# Swapping side chains on a nanobody against a Nocardia DUF3558 protein

The target is a DUF3558 family protein from Nocardia.

Target sequence: MTNTVRTLLVTAVAVSVASACGTTSSPESPTVTSTSASPYVRAALANPCDSIPPAVLAQQQIQSEPTTLYPDKDSSLPDSSSNGCSMQFLTPGQPQHFDLGVTNRDFAWVEHVYQQNTKTGSPNPELVLDGKKAIVNEQSPDWCLIAVEIPGGTLKMDGRFTTDPSVKNCDRALDLARTFLPYLAVTSR

Starting nanobody, numbered sequentially along the chain: QVQLVETGGGLVQAGGSLRLSCVASGGTFRIIAMGWFRQAPGKERDFVAGIHWLFGDTYYQDSVKGRFTISRDNAKNTVYLQMNSLKPEDTAVYYCKAHILDLDDGGRKENVWGRGTLVTVSS

Predicted structure:
Amino acid sequence: MTNTVRTLLVTAVAVSVASACGTTSSPESPTVTSTSASPYVRAALANPCDSIPPAVLAQQQIQSEPTTLYPDKDSSLPDSSSNGCSMQFLTPGQPQHFDLGVTNRDFAWVEHVYQQNTKTGSPNPELVLDGKKAIVNEQSPDWCLIAVEIPGGTLKMDGRFTTDPSVKNCDRALDLARTFLPYLAVTSR
Amino acid sequence: QVQLVETGGGLVQAGGSLRLSCVASGGTFRIIAMGWFRQAPGKERDFVAGIHWLFGDTYYQDSVKGRFTISRDNAKNTVYLQMNSLKPEDTAVYYCKAHILDLDDGGRKENVWGRGTLVTVSS
Repeated sequence: MTNTVRTLLVTAVAVSVASACGTTSSPESPTVTSTSASPYVRAALANPCDSIPPAVLAQQQIQSEPTTLYPDKDSSLPDSSSNGCSMQFLTPGQPQHFDLGVTNRDFAWVEHVYQQNTKTGSPNPELVLDGKKAIVNEQSPDWCLIAVEIPGGTLKMDGRFTTDPSVKNCDRALDLARTFLPYLAVTSR
Repeated sequence: QVQLVETGGGLVQAGGSLRLSCVASGGTFRIIAMGWFRQAPGKERDFVAGIHWLFGDTYYQDSVKGRFTISRDNAKNTVYLQMNSLKPEDTAVYYCKAHILDLDDGGRKENVWGRGTLVTVSS
């Protein structure tokens, strides 16, 4: 069982082996670690949360300075090929938190990893979110995971997005994803 | 206060397998990374395997690649270590480590260690 949550039959991002697939190619559908496109290459990524305007966060009642997740030398792990932040809503009462992150791994890799980890249930169907491939995974009524194809890789948002019992957690998560999506791409740090 | 509890240690013959589990619980937190370390008698605590929580990227010490697999269950705040083809040199106390955001303390980052679980691999 792999620890990376995702592929298939299996396999595949941003970068490739064959020397013929130079550095100019794009991510490809999942394969087991080999593709005709550019192979995945570990890179330090910019924090995607810095690309979201503070006014947009304020309109969503989210804290103005989300907590950066990486790099984190105290974790004792190498730098990740992903980056993101933890966001907290300013709603009175119990705090609501979710993570927003990006990886330069392609959507197919991410989808495979997350579908692998739902062994007891059916795979989540792909959907389209504002023209982008996406999956929505309701891990519990209080925990939603969304993955969305974006320029340069894949966006993930997961966590608790509402305490309002009249609002489904994943419906709120999708609304936030639509709001943030125009600002999000994978870029190098 | 966040606590880590390891299970799954024990005695096994060389060539055998064990699966370790570690559950993080207590308080309100978000996991940044989790991993496994081990300490053999008279040696320093050494990294074994780890996972970044955001996208599940995994990392392994060279001596365990191909034999050990780290995995997780996001919803249960649980990390696993599947240990196959065990050798006597794998004998150690295995410690779980989590790097977290402590949301009861303003989102401060901290490292949390489990108490460890003993793995003994006999010839």

Every structure and every effect on binding below is a computed prediction, not a measurement.

## 1. Y59L and L101F

Problem: Binder Y59 hydrogen-bonds to target R42 and rests against L77 and P78, while binder L101 touches target T67 and L69. Does the Y59L/L101F candidate hold the target more tightly?

Solution: Seemingly not; its predicted grip loosens, and the starting design remains the parent. L59 keeps only target P78, and F101 meets target L69 and S86. Losing tyrosine's reach and hydroxyl may be the cost, though either swap could be responsible.

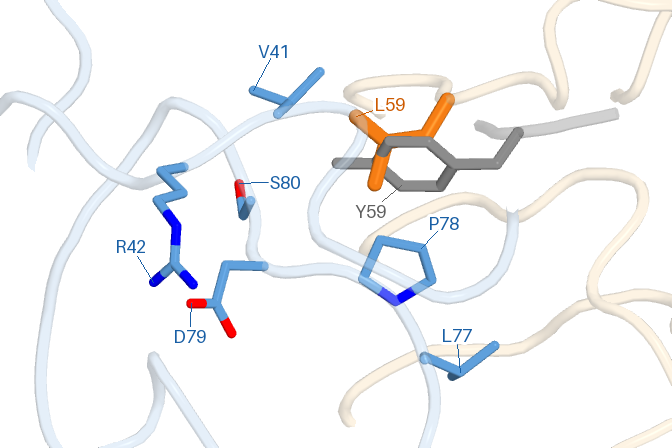
Y59L near target R42, L77 and P78, with the old side chain gray, the new one orange and target residues blue. Each close-up shows one of several predicted models, with close polar atoms joined by dashes; the text follows the consensus of the predictions, so the two can differ.

## 2. R30L and T58H

Problem: In CDR1, binder R30 forms salt bridges with target D99 and D158 and touches H97, F98 and W143. Binder T58 has no stable contact. With R30L and T58H, is binding stronger or weaker?

Solution: Weaker, by prediction. L30 touches only target D99, and H58 finds no steady partner. Leucine cannot replace arginine's polar bonds, which probably explains the drop.

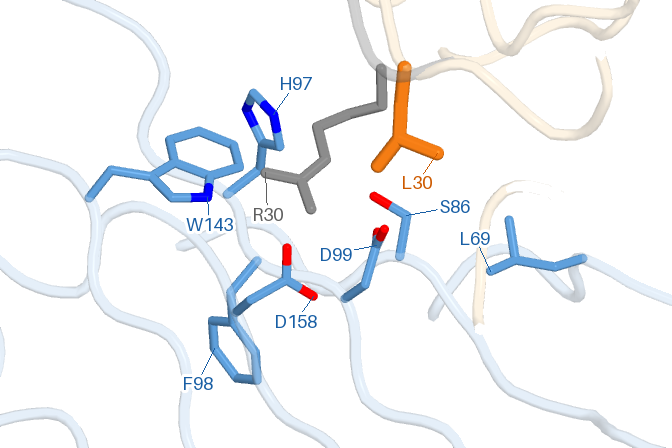
R30L beside target H97, D99 and D158.

## 3. R30I and I32V

Problem: R30I removes the same salt bridges, while I32V trims a binder residue that leans on target Y70 and bonds to it through the backbone. Does the binder bind more or less avidly?

Solution: Less avidly, the prediction suggests. I30 reaches only target H97, whereas V32 retains target Y70 and adds D72. Position 30 looks the likelier culprit.

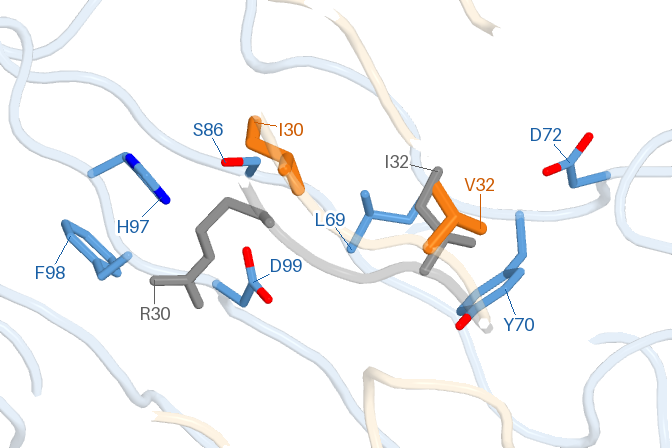
R30I and I32V near target Y70, D72, H97 and D99.

## 4. R30Y, L103F and K109R

Problem: Binder R30 pairs with the target's aspartates. In CDR3, L103 touches target H97, and K109 bonds to target D72 and the T68 and L69 backbone. Do R30Y, L103F and K109R improve the binder?

Solution: It appears not; predicted binding is about the same, so the parent stays. Y30 hydrogen-bonds to target D99, F103 adds target Q88, and R109 preserves lysine's bonds. The new contacts may offset the lost salt bridges.

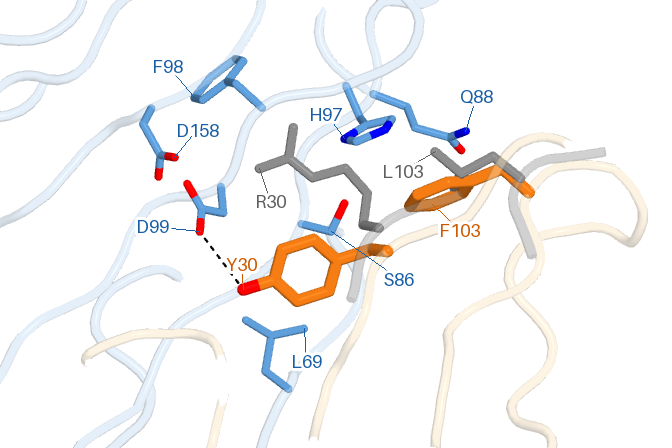
R30Y and L103F near target Q88, H97 and D99.

## 5. I51V and L54V

Problem: In CDR2, binder I51 grazes target L77. Binder L54 nestles among target L69, Y70, N83 and G101, with its backbone bonded to K156. Does the I51V/L54V candidate hold on more tightly?

Solution: Seemingly not; its modelled grip loosens sharply. V51 still grazes target L77, but V54 contacts only target K156. Valine is probably too short to fill leucine's space.

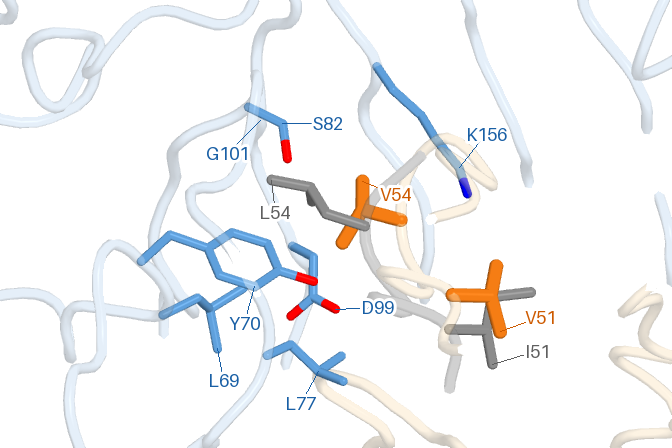
L54V and I51V near target Y70, L77, G101 and K156.

## 6. F55V and L103D

Problem: Binder F55 lies against target S82, G101, V102, T103, V110 and K156, and binder L103 against target H97. Do F55V and L103D make binding stronger or weaker?

Solution: Weaker, as computed. V55 loses target G101, V102 and V110, and D103 only brushes target H97. An underfilled space where the aromatic ring sat is a plausible cause.

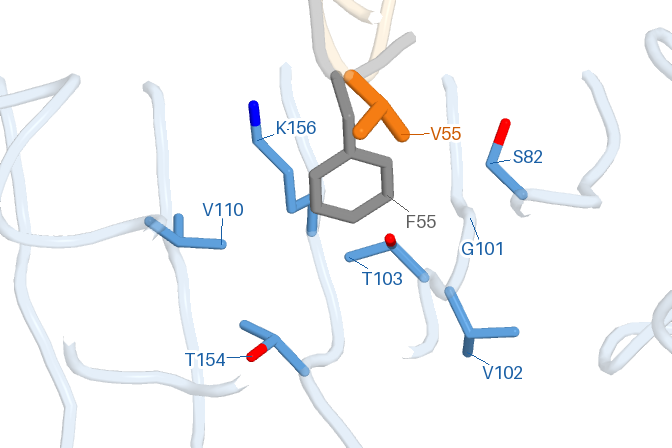
F55V among target S82, V102, T103, V110 and K156.

## 7. I32G, D57G and Y59W

Problem: Binder I32 touches target Y70, binder D57 bonds to target S81 and R105, and binder Y59 meets target R42, L77 and P78. After I32G, D57G and Y59W, is binding more or less avid?

Solution: Less avid, according to the prediction. Both glycines make only glancing contact, while W59 settles against target P78 and D79 in a shifted pose. Glycine removes side-chain contacts and may also loosen the binder's loops.

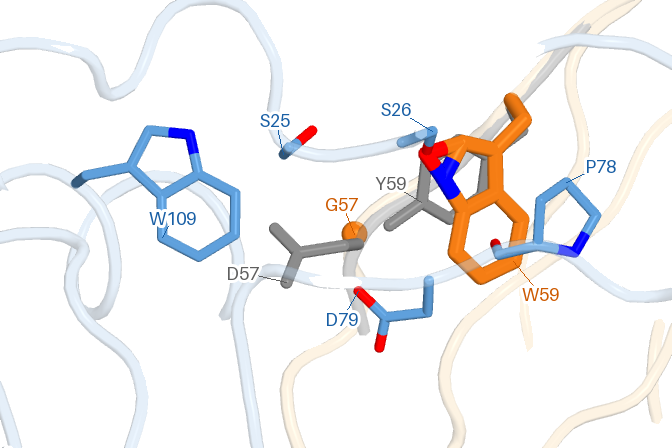
Y59W and D57G near target P78, D79 and W109, with the old binder laid onto the new pose.

## 8. I32V, L54V and F55Y

Problem: Binder I32 and L54 share target Y70, and binder F55 sits against target V102 and V110. Is the binder improved by I32V, L54V and F55Y?

Solution: It appears not; predicted binding is far worse. No reliable binding arrangement emerges, so contacts cannot explain the result. L54V is a suspect, since it also features in candidate 5's steep fall.

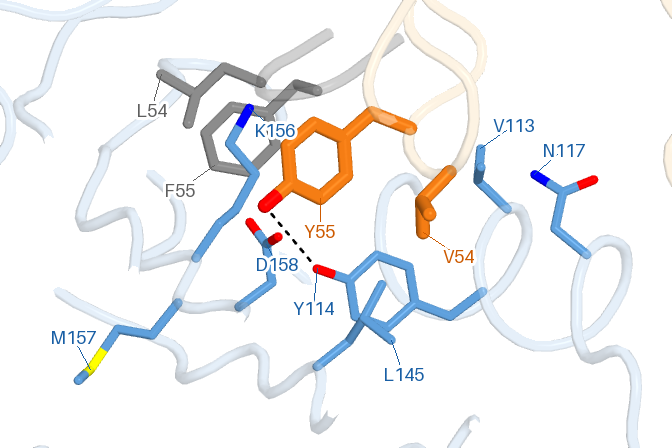
F55Y and L54V with target V113, N117, L145 and K156.

## 9. H52R and H99Y

Problem: Binder H52 touches target Y70 and L77 and hydrogen-bonds to S80 and the P78 backbone. Binder H99 bonds to target D72 and touches D74 and S75. Does the H52R/H99Y candidate hold on more tightly?

Solution: Seemingly yes; predicted binding improves, and this becomes the parent. R52 keeps the bond to target P78 and gains a salt bridge with D72. Y99 keeps histidine's packing without its hydrogen bond. The pose shifts, bringing binder G56, D57 and N74 to target N117, W109 and W143, respectively. A positive charge likely suits the acidic target loop, although neither swap is tested alone.

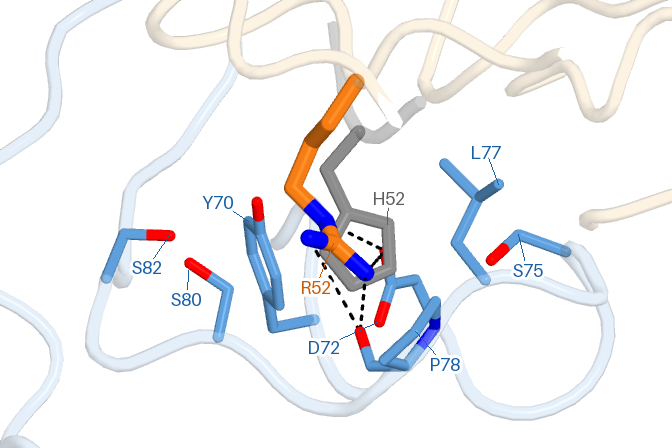
H52R beside target Y70, D72, L77 and P78.

## 10. I32R and T58S

Problem: In the new parent, binder I32 rests on target D72, and binder T58 skims target N117. With I32R and T58S, is binding stronger or weaker?

Solution: Stronger, by prediction, and both swaps carry forward. R32 forms a salt bridge with target D72 and a hydrogen bond to the L69 backbone, while S58 stays peripheral. Giving the aspartate a charged partner in place of a greasy one plausibly helps.

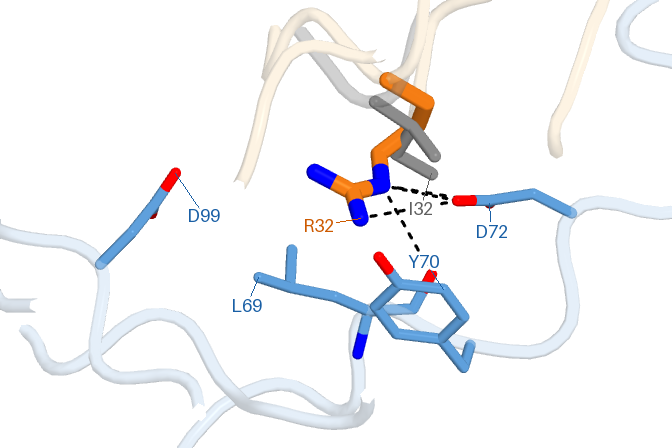
I32R near target L69, Y70, D72 and D99.

## 11. Y59R and N111A

Problem: Binder Y59 covers target L77 and P78, and binder N111 hydrogen-bonds to the backbone of target D74. After Y59R and N111A, does the binder bind more or less avidly?

Solution: Far less avidly, as modelled. R59 bonds to the target S75 backbone but leaves L77, and A111 has no lasting contact. Giving up both aromatic packing and a polar anchor probably unsettles the hold on this loop.

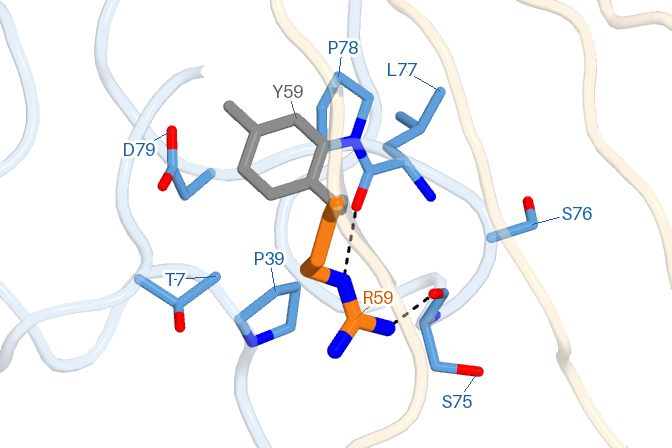
Y59R near target S75, L77 and P78, with the old binder laid onto the new pose.

## 12. R30Y and R52L

Problem: Binder R30 now contacts target S86 and H97. Binder R52 bonds to target D72, S75 and the backbone of L77 and P78. Do R30Y and R52L improve the binder?

Solution: It appears not; computed binding worsens greatly. Y30 lies on target L69 and D99, and L52 merely rests against target L77. R30Y is tolerated in candidate 4, so the loss of R52's polar network is the likelier cause.

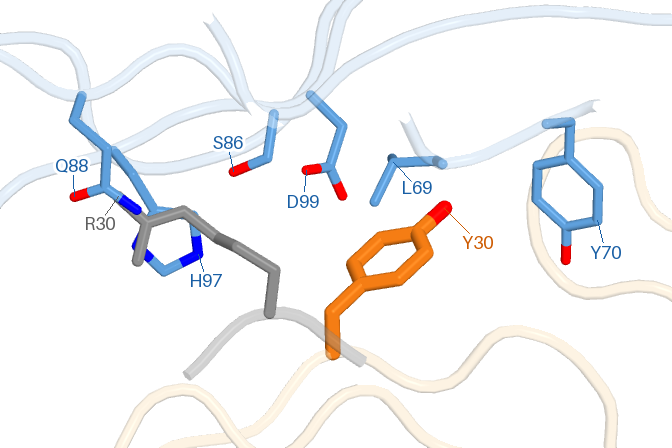
R30Y near target L69, S86, H97 and D99.

## 13. R30K, L103A and K109R

Problem: Binder R30 bonds to target S86, and binder L103 grazes target T67. Binder K109 pairs with target D72 and the L69 and P71 backbone. Does the R30K/L103A/K109R candidate hold on more tightly?

Solution: Seemingly not; its predicted grip is much looser. K30 bonds to target S86 and D99, A103 loses touch, and R109 keeps backbone bonds but drops the salt bridge. Binder framework residues R72 and D73 also lose bonds to target T118 and K119. These losses may add up, but the contacts single out no one swap.

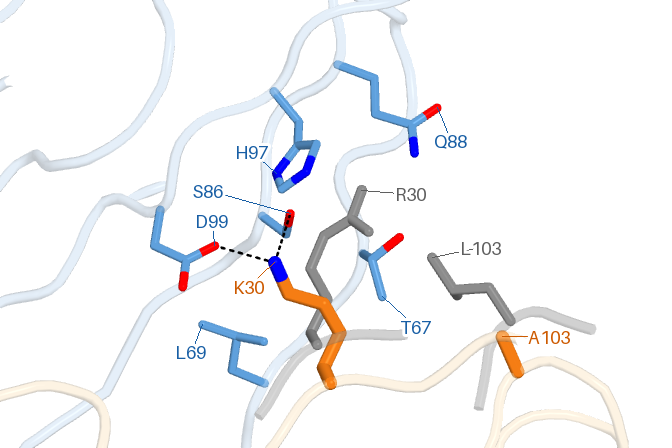
R30K and L103A near target T67, S86, H97 and D99.

## 14. R52Y and Y59F

Problem: Binder R52 bonds along the target loop from D72 to P78, where binder Y59 covers target L77 and P78. Do R52Y and Y59F make binding stronger or weaker?

Solution: Much weaker, by prediction. Y52 keeps the bond to target P78 but loses those to D72, S75 and L77, and F59 only skims target D79 and S81. Arginine's charge and multiple hydrogen-bond donors again seem hard to replace.

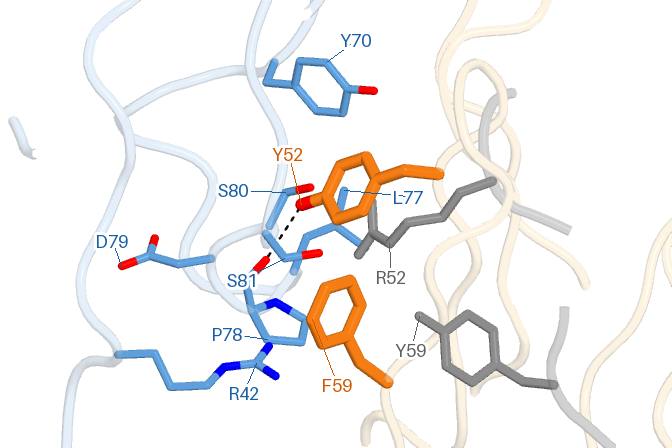
R52Y and Y59F near target Y70, L77, P78 and S80.

## 15. R30S, L54M and G106P

Problem: Binder R30 contacts target S86 and H97, binder L54 touches target Y70 and G101, and binder G106 has no steady partner. After R30S, L54M and G106P, is binding more or less avid?

Solution: More avid, the prediction suggests, and all three swaps are kept. S30 hydrogen-bonds to target D99, M54 lies against target L100 and G101 while keeping its backbone bond to K156, and P106 brushes target T67. Binder R32 also gains target Y70. Flexible methionine may fit better, and proline may stiffen CDR3, but their contributions cannot be separated from serine's.

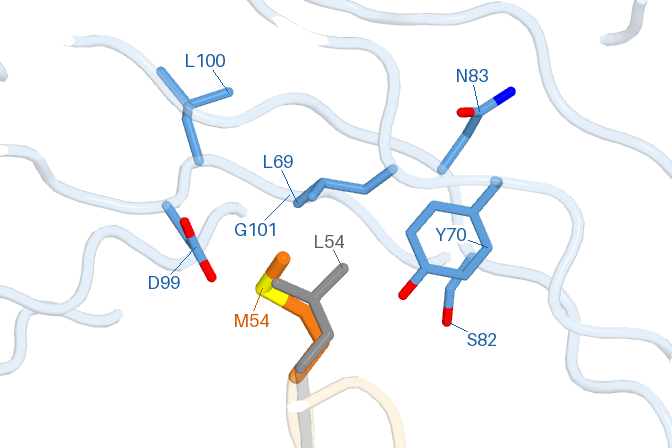
L54M near target Y70, L100 and G101.

## What this target wants

Candidate 15 is the best design, predicted to bind far better than the start. It carries R30S, I32R, H52R, L54M, T58S, H99Y and G106P.

Final sequence: QVQLVETGGGLVQAGGSLRLSCVASGGTFSIRAMGWFRQAPGKERDFVAGIRWMFGDSYYQDSVKGRFTISRDNAKNTVYLQMNSLKPEDTAVYYCKAYILDLDDPGRKENVWGRGTLVTVSS

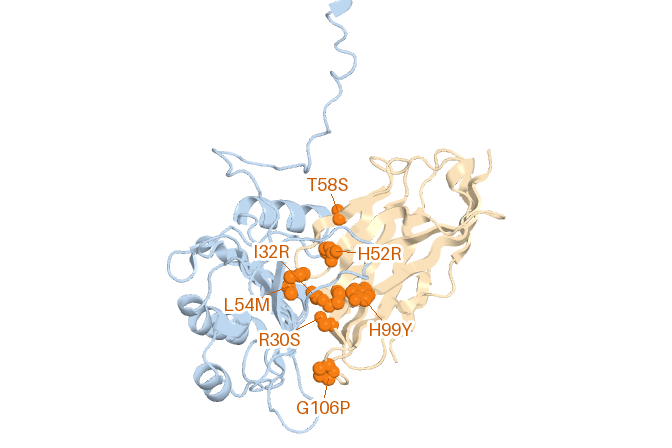
The final complex, with the target pale blue, the binder pale orange and side chains that differ from the start as orange spheres.

The predictions favor positive charges and hydrogen-bond donors along the target's L69 to P78 loop. In the final design, binder R32 and K109 pair with target D72, binder R52 bonds to target S75 and the L77 and P78 backbone, and binder N111 holds the target D74 backbone. Binder Y59 and Y99 add aromatic packing.

Against the target strand around G101, they favor substantial hydrophobic side chains: methionine or leucine at binder position 54 and phenylalanine at 55. Binder position 30 can be small and polar, though a bond to target D99 does not guarantee a gain.

The predictions argue against valine at binder 54 or 55, leucine or isoleucine at 30, glycines at 32 and 57, and replacing R52 or Y59. Every candidate combines swaps, so these preferences for single positions remain inferences.